# Fitting an antibody Fv to a mixed apolar and acidic face of ParE

The target was the ParE toxin of a type II toxin-antitoxin system, parDE, from Algoriphagus. Its binding site posed a problem of mixed chemistry: aromatic and aliphatic side chains, spread over helices and a strand, lay among carboxylates. A binder had to cover the apolar surface without stripping water from acidic groups and leaving them unpaired.

Target sequence: MEFVWTYNASEEYIQILEYLEKKWSLRVANKFVQDVDEKLELLLTNYYTFQKVEEKKVQKFLINKHITLFYLVEGKKIVLLHFWNNSQDPNKLSL

Starting Fv: VH: QVQLQQSGAELVKPGASVKLSCKASGYENPMVTINWVRQRPEQGLEWIGWIRTMDGSTQYNEKFKGKATLTTDTSSSTAYMQLSRLTSEDSAVYFCARKDTPLQREYWGQGTLVTVSA VL: DIVMTQSPATLSVTPGDRVSLSCRASQSIDGGLHWYQQKSHESPRLLIKYAKILASGIPSRFSGSGSGSDFTLSINSVEPEDVGVYYCQNYNYRVQTFGAGTKLELK

The predicted pose of the binder on its target:
């Protein structure tokens, strides 16, 4: 099982990091890096433990109180679609 | 599967430059950094810097600014480090490491020995 | 700059021992600490990420603890293949500082 980054998810991740570093600090930006890594490890653990897969169906996973990850599973790939700021208008989300 | 292959050993004279390569296979993930690490004889690990393959952005250890220059060629999945104005203090093994972002796994090259000798 | 201080410099052990290696940061780095193992003539290997998350493929006898500025790598039953040098690293996506290492050797 491996993660696949879409270009949109990659850009959004980088934009969030740059925003957090500039607005707050490197420490806050680094905490976000750690939060994402820990949550993705949890996602893998849940997959291997329960071996339950909802193929090709967009799912969401809370990274922290501000950021939601949208993803789908396709075969042995977890495709990362968006890192979404929860305060944004949900009607602007394009899946 | 990701595999890293580093260029072969270098024997160079003081004042010269050398360009080391680190070829990775399977650049499917755009969120990859290539990190470079120096290990001088019987010394610990020293982080030199990283380059992000997606956009070519870099970060350097301040100690190595002006000494090391990192580049990538995405068409060949190869990262390069140029070391300039070499002295005997630069004699070391130089590792490259691919780090996926977020950090899942790291893949390390075998190291390239650089020997600077008059 | 954040300085990473490892102790002891060398640790001599007998197979089966439970051991602990210390790493201290000169200021708080929260959980931004990685542990690496380097065996003789090999490239470094990631053991523990973010102070306490076991890296893929690493035996469960390895564990990490701590936060802020004081961190510990534990091996609950040392194996002969664990001989090598262990490095802690402050993981900051801009700058990544290593400690000087702790050499683990057999008595």
């Amino acid at each position: 099982m491996e993660f696949v980054w879409t270009y949109n998810a990659s850009e959004e991740y980088i934009q969030i990091l740059e925003y957090l570093e500039k607005k707050w600090s490197l420490r806050v930006a680094n905490k976000f890096v750690q939060d994402v890594d820990e949550k993705l490890e949890l996602l893998l653990t849940n997959y291997y433990t329960f071996q339950k897969v909802e193929e090709k169906k967009v799912q969401k996973f809370l990274i922290n109180k501000h950021i939601t990850l949208f993803y789908l599973v396709e075969g042995k790939k977890i495709v990362l679609l968006h890192f979404w700021n929860n305060s944004q208008d949900p009607n602007k989300l394009s899946l | 599967q990701v595999q890293l292959q580093q260029s072969g050993a270098e024997l160079v004279k003081p004042g010269a430059s050398v360009k080391l390569s680190c070829k990775a296979s399977g650049y499917e993930n755009p969120m990859v950094t290539i990190n470079w690490v120096r290990q001088r004889p019987e010394q610990g690990l020293e982080w030199i810097g990283w380059i992000r393959t997606m956009d070519g952005s870099t970060q350097y250890n301040e100690k190595f600014k002006g000494k090391a220059t990192l580049t990538t060629d995405t068409s060949s999945s190869t990262a390069y480090m140029q070391l300039s104005r070499l002295t005997s203090e630069d004699s070391a093994v130089y590792f490259c490491a691919r780090k996926d972002t977020p950090l899942q796994r790291e893949y390390w090259g075998q190291g390239t020995l650089v020997t600077v000798s008059a | 700059d954040i300085v990473m201080t490892q102790s002891p410099a060398t640790l001599s052990v007998t197979p089966g021992d439970r051991v602990s290696l210390s790493c201290r940061a000169s200021q708080s780095i929260d959980g931004g600490l990685h542990w690496y193992q380097q065996k003789s003539h090999e490239s470094p290997r990631l053991l523990i990420k973010y102070a306490k998350i076991l890296a893929s493929g690493i035996p469960s006898r390895f564990s990490g603890s701590g936060s802020g500025s004081d961190f510990t790598l534990s091996i609950n039953s040392v194996e002969p293949e664990d001989v090598g040098v262990y490095y802690c690293q402050n993981y900051n996506y801009r700058v990544q500082t290593f400690g000087a290492g702790t050499k683990l050797e057999l008595k």

All structures and binding effects here were computed, not measured, and should be read as predictions. Numbering is sequential along each chain, with no antibody scheme applied. Binder residues are labelled VH or VL, and unlabelled residues belong to the toxin. Each variant was compared with its parent, the best design up to that point.

## 1. VL K49N

The predicted effect of VL K49N was binding neither stronger nor weaker than the parent's. Framework residue VL Lys49 had formed a salt bridge with Glu41, whereas the shorter, neutral asparagine made no lasting contact. VL Tyr93 meanwhile reached Val33. The ion pair seemed dispensable in this setting, and the parent was kept.

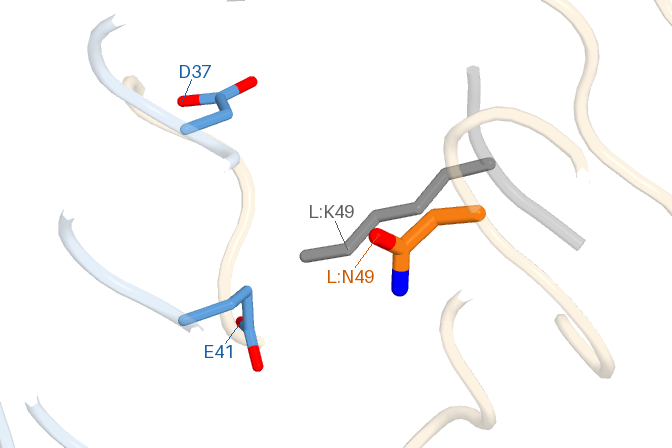
VL K49N near Asp37 and Glu41, with the old side chain in gray, the new one in orange and target residues in blue. Dashes in these pictures mark polar contacts in a single prediction; the text follows the consensus of the predictions, so the two can differ.

## 2. VL Y50H/N92L

Per the model, VL Y50H/N92L probably left recognition of the toxin intact. In CDR-L2, VL His50 kept the tyrosine's contacts with Gln34 and Asp37, hydrogen-bonded to Asp37 and reached Glu38. In CDR-L3, VL Leu92 left the asparagine's partner, Leu26, for Arg27, Asn30 and Lys31, making a backbone hydrogen bond to Asn30. VL Arg94 lost its salt bridge with Glu21, which may have offset these gains. Neither replacement was kept.

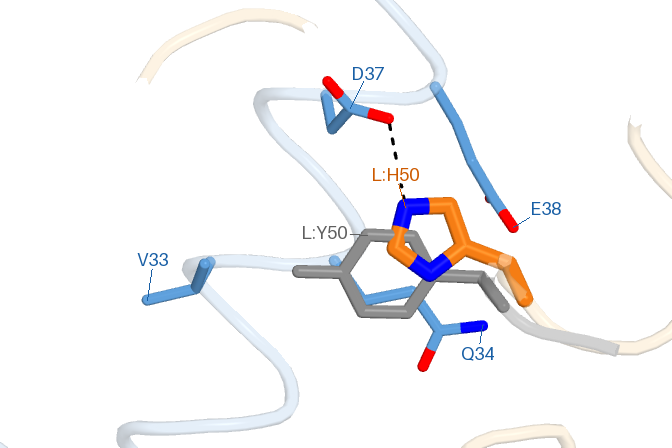
VL Y50H with Val33, Gln34, Asp37 and Glu38.

## 3. VH P102S/VL N92L

For the binder carrying VH P102S/VL N92L, predicted association was disfavored relative to the parent. VH Pro102, in CDR-H3, had rested against Trp5, Val36, Asp37 and Leu40, while serine only grazed the last two. VL Leu92 held Leu26 and added Asn30. Since that leucine had been tolerated in variant 2, loss of the proline ring from a largely apolar patch was the likelier cause. The parent stayed.

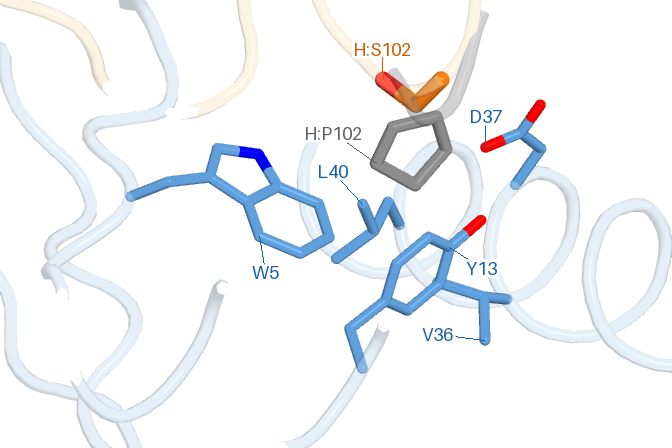
VH P102S with Trp5, Tyr13, Val36, Asp37 and Leu40.

## 4. VL G31K/Y91N

Once VL G31K/Y91N was introduced, the modelled Fv bound neither more nor less tightly. VL Gly31 in CDR-L1 had only brushed Gln34, and the lysine reached out to form a salt bridge with Glu38. VL Tyr91 had no stable partner, and asparagine merely approached Asn30. An exposed ion pair often gains little over hydration, which could explain the lack of benefit. The pair was not carried forward.

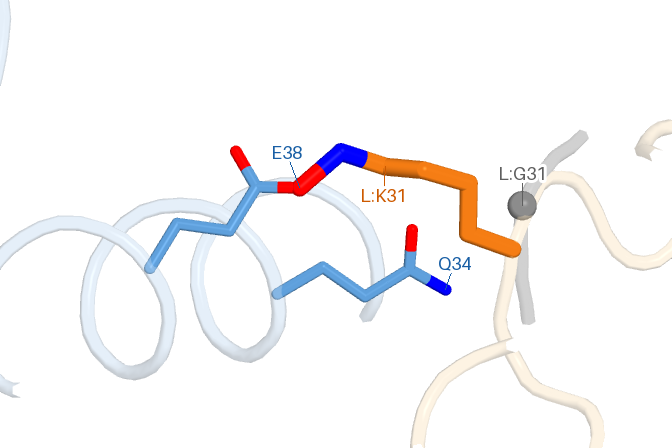
VL G31K with Gln34 and Glu38.

## 5. VL I53R

There was reason to expect that VL I53R made binding stronger. The CDR-L2 isoleucine had scarcely reached Glu41. Arginine formed salt bridges with Asp37 and Glu41 and lay against Glu38, while VH Pro30 gained contact with Ser10 and VL Tyr93 with Val33. A long side chain ending in a broad guanidinium group plausibly suited this acidic cluster, since it could span neighboring helical turns. As the only replacement, it could take the credit, and this variant became the parent.

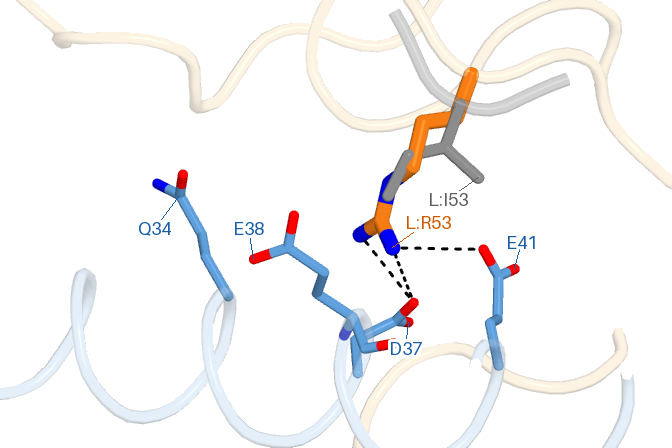
VL I53R with Gln34, Asp37, Glu38 and Glu41.

## 6. VH N29V/VL K49H

The predicted effect of VH N29V/VL K49H was weaker binding. VH Asn29 in CDR-H1 had only a marginal contact with Trp5, which valine lost. VL Lys49 bridged both Asp37 and Glu41 in this parent, and the shorter, mostly neutral histidine hardly reached either. The lysine may have mattered more here than in variant 1, but a cost from the valine could not be excluded. Both replacements were dropped.

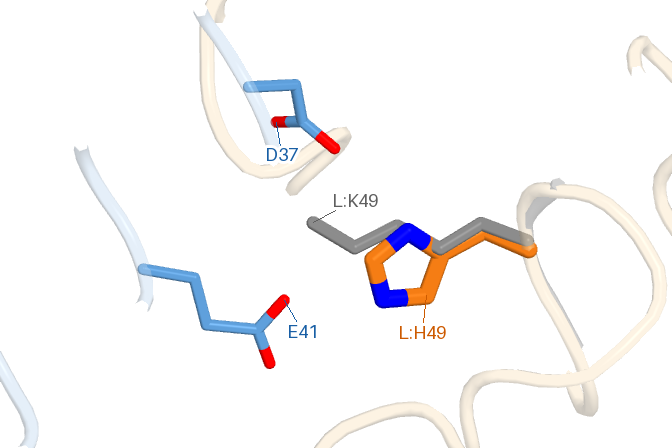
VL K49H with Asp37 and Glu41.

## 7. VH N29W/P102L

Per the model, VH N29W/P102L probably impaired recognition. Despite its size, VH Trp29 only skimmed the toxin's Trp5, as asparagine had. VH Leu102 kept the proline's contacts with Trp5 and Leu40 and exchanged Asp37 for Val36. These apolar contacts did not explain the decline. Loss of proline's backbone restraint was one possibility, and a poor fit at VH position 29 another. The parent was retained.

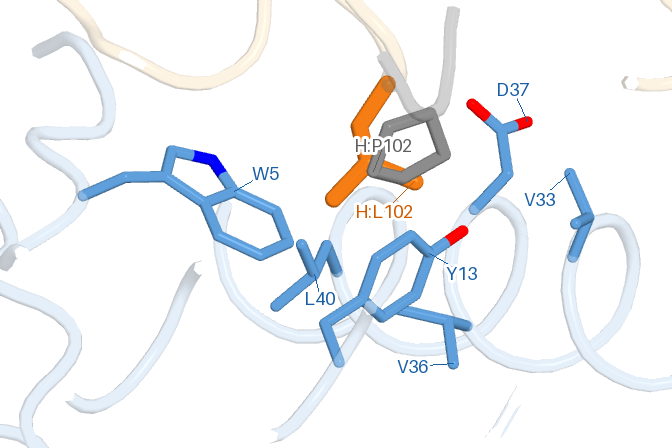
VH P102L with Trp5, Tyr13, Val33, Val36, Asp37 and Leu40.

## 8. VH P102Q

For the binder carrying VH P102Q, association was predicted to be less favorable than for the parent. Glutamine still touched Trp5 and Leu40 and added a hydrogen bond to Trp5, but lost Asp37. This variant isolated the position, and it suggested that the hydrogen bond did not repay replacing a compact ring with a flexible, polar chain. Proline stayed.

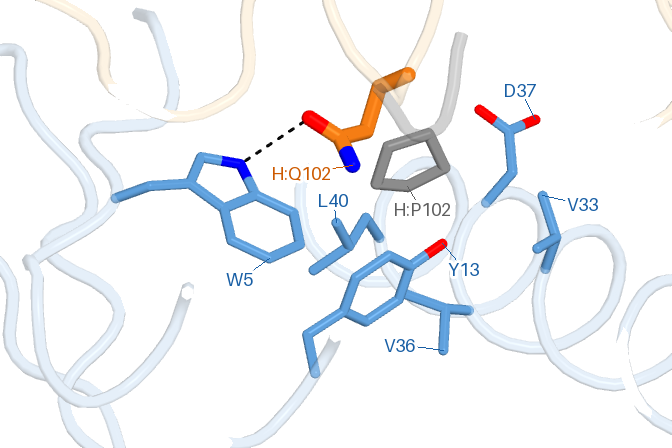
VH P102Q with Trp5, Tyr13, Val33, Val36, Asp37 and Leu40.

## 9. VH M54F/S57A

Once VH M54F/S57A was introduced into CDR-H2, the Fv became a tighter binder in the model. VH Phe54 covered the same residues as methionine: Tyr7, Ser10, Glu11 and Ile14. Neither serine nor alanine at VH position 57 engaged the toxin steadily. Elsewhere, VH Gln104 gained Glu41 and VH Pro30 lost Ser10. A rigid aromatic ring may have fitted the helix better, but the contacts did not show why, and the replacements were not separated. Both entered the new parent.

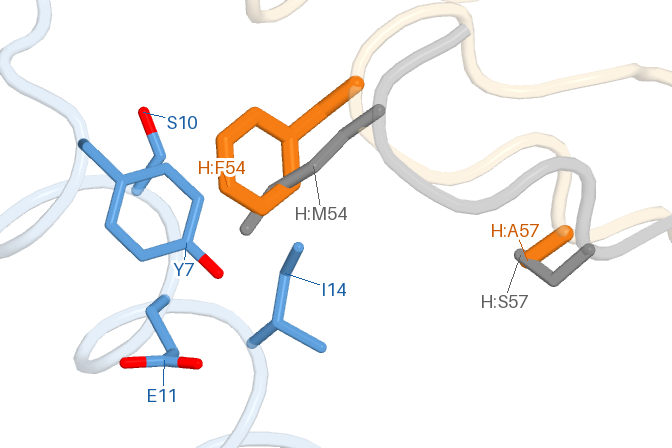
VH M54F/S57A with Tyr7, Ser10, Glu11 and Ile14.

## 10. VH M31V/VL N92R

There was reason to expect that VH M31V/VL N92R made binding much weaker. VH Met31 in CDR-H1 had stretched across Trp5, Ser10, Tyr13 and Ile14, and the shorter, branched valine no longer reached Ile14. VL Arg92 traded the asparagine's close contact with Asn30 for glancing ones with Leu26 and Asn30. VH Thr101 also lost its backbone hydrogen bond to Trp5, and VH Asp55 came near the like-charged Glu18. A disturbed fit around Trp5 was a plausible cause, though either replacement could have contributed. Neither was kept.

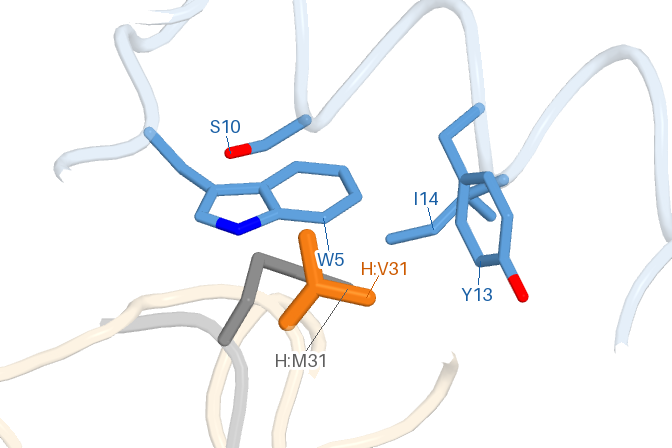
VH M31V with Trp5, Ser10, Tyr13 and Ile14.

## 11. VH P102H/VL D30Q

The expected effect of VH P102H/VL D30Q was to weaken binding. VH His102 touched Phe3, Asp37 and Leu40, as proline did in this parent. VL Gln30 stayed against Arg27 but lacked the aspartate's salt bridge. The backbone hydrogen bond from VH Thr101 to Trp5 disappeared, as did the salt bridge from VL Arg53 to Glu41. Both a shifted CDR-H3 and the lost charge pairs could have mattered. The parent stayed.

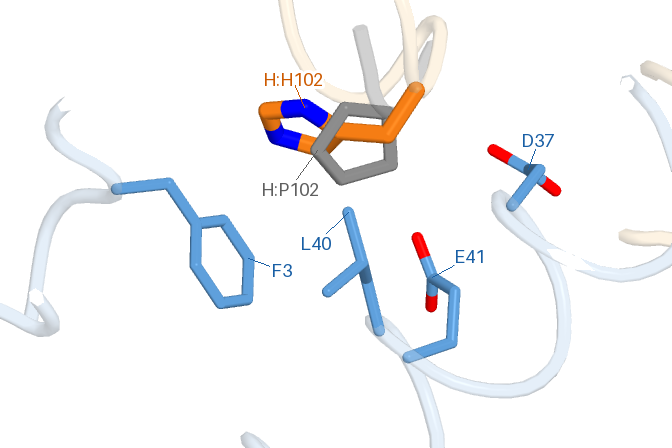
VH P102H with Phe3, Asp37, Leu40 and Glu41.

## 12. VH P102I/VL Y93L

Per the model, VH P102I/VL Y93L probably preserved recognition at the parent's level. VH Ile102 kept Asp37 and Leu40 but lost Phe3, and VH Thr101 again lost its hydrogen bond to Trp5. VL Leu93 gave up the tyrosine's hydrogen bond to Glu21, retained Leu17, Leu26 and Val33, and added Ala29 and a backbone hydrogen bond to Asn30. Either isoleucine was an acceptable substitute for proline, or the leucine's apolar fit masked a cost. The pair was not adopted.

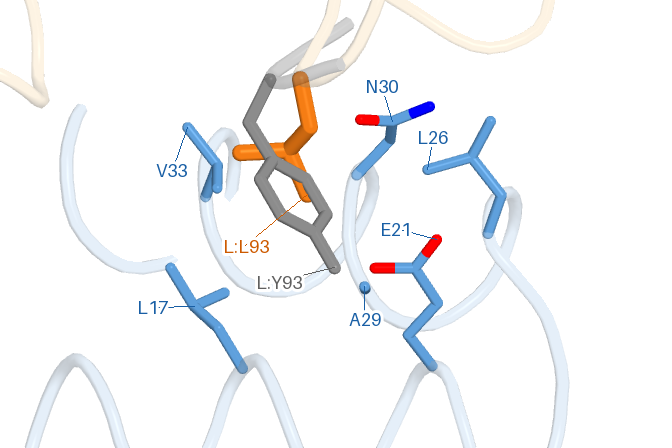
VL Y93L with Leu17, Glu21, Leu26, Ala29, Asn30 and Val33.

## 13. VH F54I/VL Y50W

For the binder carrying VH F54I/VL Y50W, computed association was on par with the parent. VH Ile54 retained only Tyr7 among the phenylalanine's partners. VL Trp50 kept Gln34, reached Val33 and hydrogen-bonded to Asp37. VH Arg52 gained a salt bridge with Glu18, while VL Arg53 lost its bridge with Asp37. Gains and losses may have cancelled, but an aromatic ring at VH position 54 did not appear essential. The parent was unchanged.

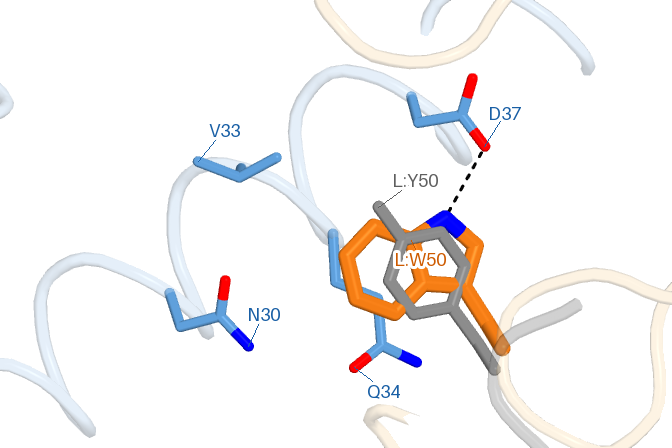
VL Y50W with Asn30, Val33, Gln34 and Asp37.

## 14. VH T101M/VL R94Y

Once VH T101M/VL R94Y was introduced, the Fv was predicted to bind more tightly. VH Met101 preserved the backbone hydrogen bond to Trp5 and lay against Tyr13, where threonine had lain against Trp5. VL Tyr94 replaced the arginine's salt bridge to Glu21 with a hydrogen bond, kept Leu26 and extended over Ala29 and Asn30. Tyrosine could plausibly satisfy the carboxylate while covering the adjacent apolar surface. The gain came despite VH Asp55 approaching Glu18 and VL Lys49 losing its bridge to Asp37. The credit could not be divided, and both replacements joined the parent.

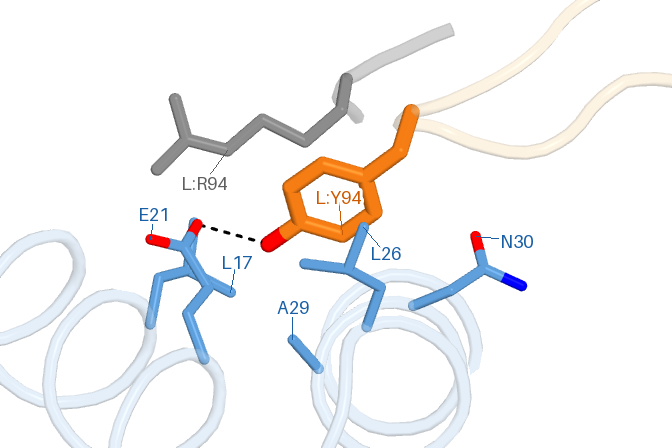
VL R94Y with Leu17, Glu21, Leu26, Ala29 and Asn30.

## 15. VH L103F

There was reason to expect that VH L103F left binding strength about the same. The CDR-H3 leucine had nestled against Phe3, Asp37, Leu40 and Glu41. Phenylalanine kept only the backbone hydrogen bond to Asp37. New polar contacts may have compensated, as VH Gln104 bonded to the Met1 backbone and VL Lys49 paired with Glu41. Leucine was retained.

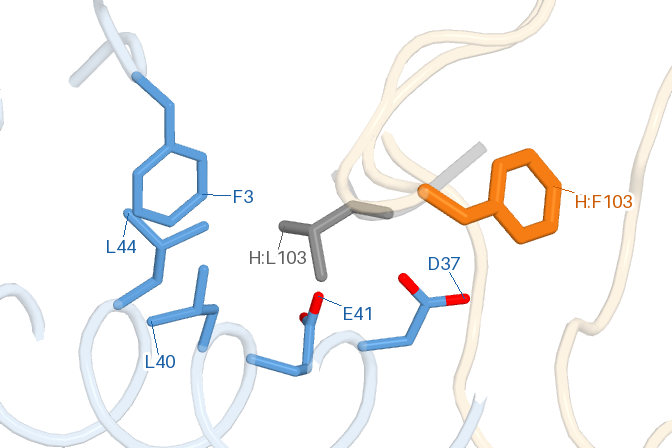
VH L103F with Phe3, Asp37, Leu40, Glu41 and Leu44.

## 16. VH F54D/VL Y94P

The predicted effect of VH F54D/VL Y94P was far weaker binding. The variant could not be placed reliably on the toxin, so its contacts were unknown. In the parent's orientation, aspartate would have put a negative charge beside Glu11 and removed the cover over Tyr7 and Ile14. Proline would have lacked the tyrosine's reach and its hydroxyl for Glu21, and might have distorted CDR-L3. Either could have been responsible, and both were discarded.

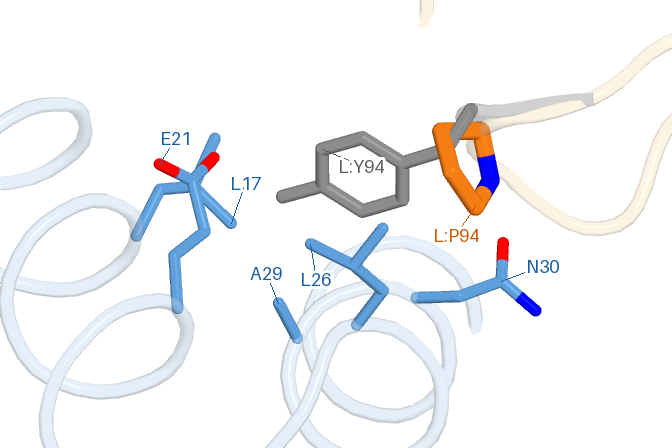
VL Y94P laid onto the parent's pose, with Leu17, Glu21, Leu26, Ala29 and Asn30.

## The resulting design and what the site favors

The best design was variant 14, which combined VH M54F/S57A/T101M with VL I53R/R94Y. It was predicted to bind far better than the starting Fv, with a confidently modelled interface.

Final Fv: VH: QVQLQQSGAELVKPGASVKLSCKASGYENPMVTINWVRQRPEQGLEWIGWIRTFDGATQYNEKFKGKATLTTDTSSSTAYMQLSRLTSEDSAVYFCARKDMPLQREYWGQGTLVTVSA VL: DIVMTQSPATLSVTPGDRVSLSCRASQSIDGGLHWYQQKSHESPRLLIKYAKRLASGIPSRFSGSGSGSDFTLSINSVEPEDVGVYYCQNYNYYVQTFGAGTKLELK

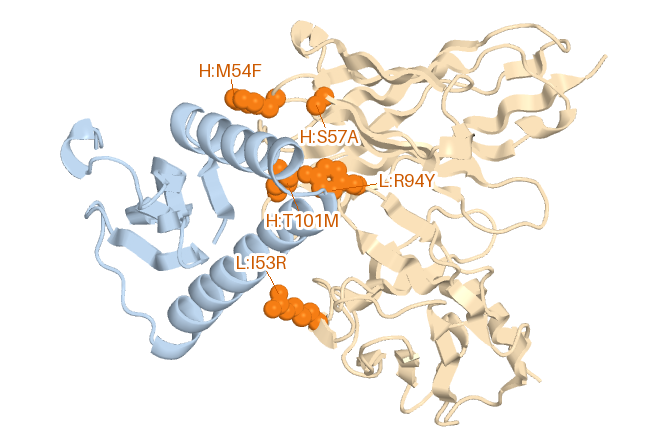
The final complex, with the target in pale blue, the binder in pale orange and side chains that differ from the start as orange spheres.

The predictions favored an apolar core around Phe3, Trp5, Tyr13 and Leu40. It came from long, flexible methionines at VH positions 31 and 101, compact VH Pro102 and VH Leu103, with backbone hydrogen bonds to Trp5 and Asp37. On either side, they favored a hydrophobic residue at VH position 54 over Tyr7 and Ile14, tyrosine or leucine at VL position 93 against Leu17 and Val33, and VL Tyr94 spanning Glu21 and Leu26.

At the acidic stretch from Asp37 to Glu41, they favored arginine at VL position 53, although its salt bridges did not persist in the final model, where it simply lay against Glu41. A ring able to donate a hydrogen bond to Asp37 suited VL position 50. An added salt bridge to Glu38 brought no evident gain.

The predictions argued against polar residues at VH position 102, most directly glutamine. They also disfavored, always as part of a pair, valine at VH position 31 with arginine at VL position 92, and aspartate at VH position 54 with proline at VL position 94. The closeness of VH Asp55 to Glu18 remained a possible repulsion that no replacement had tested.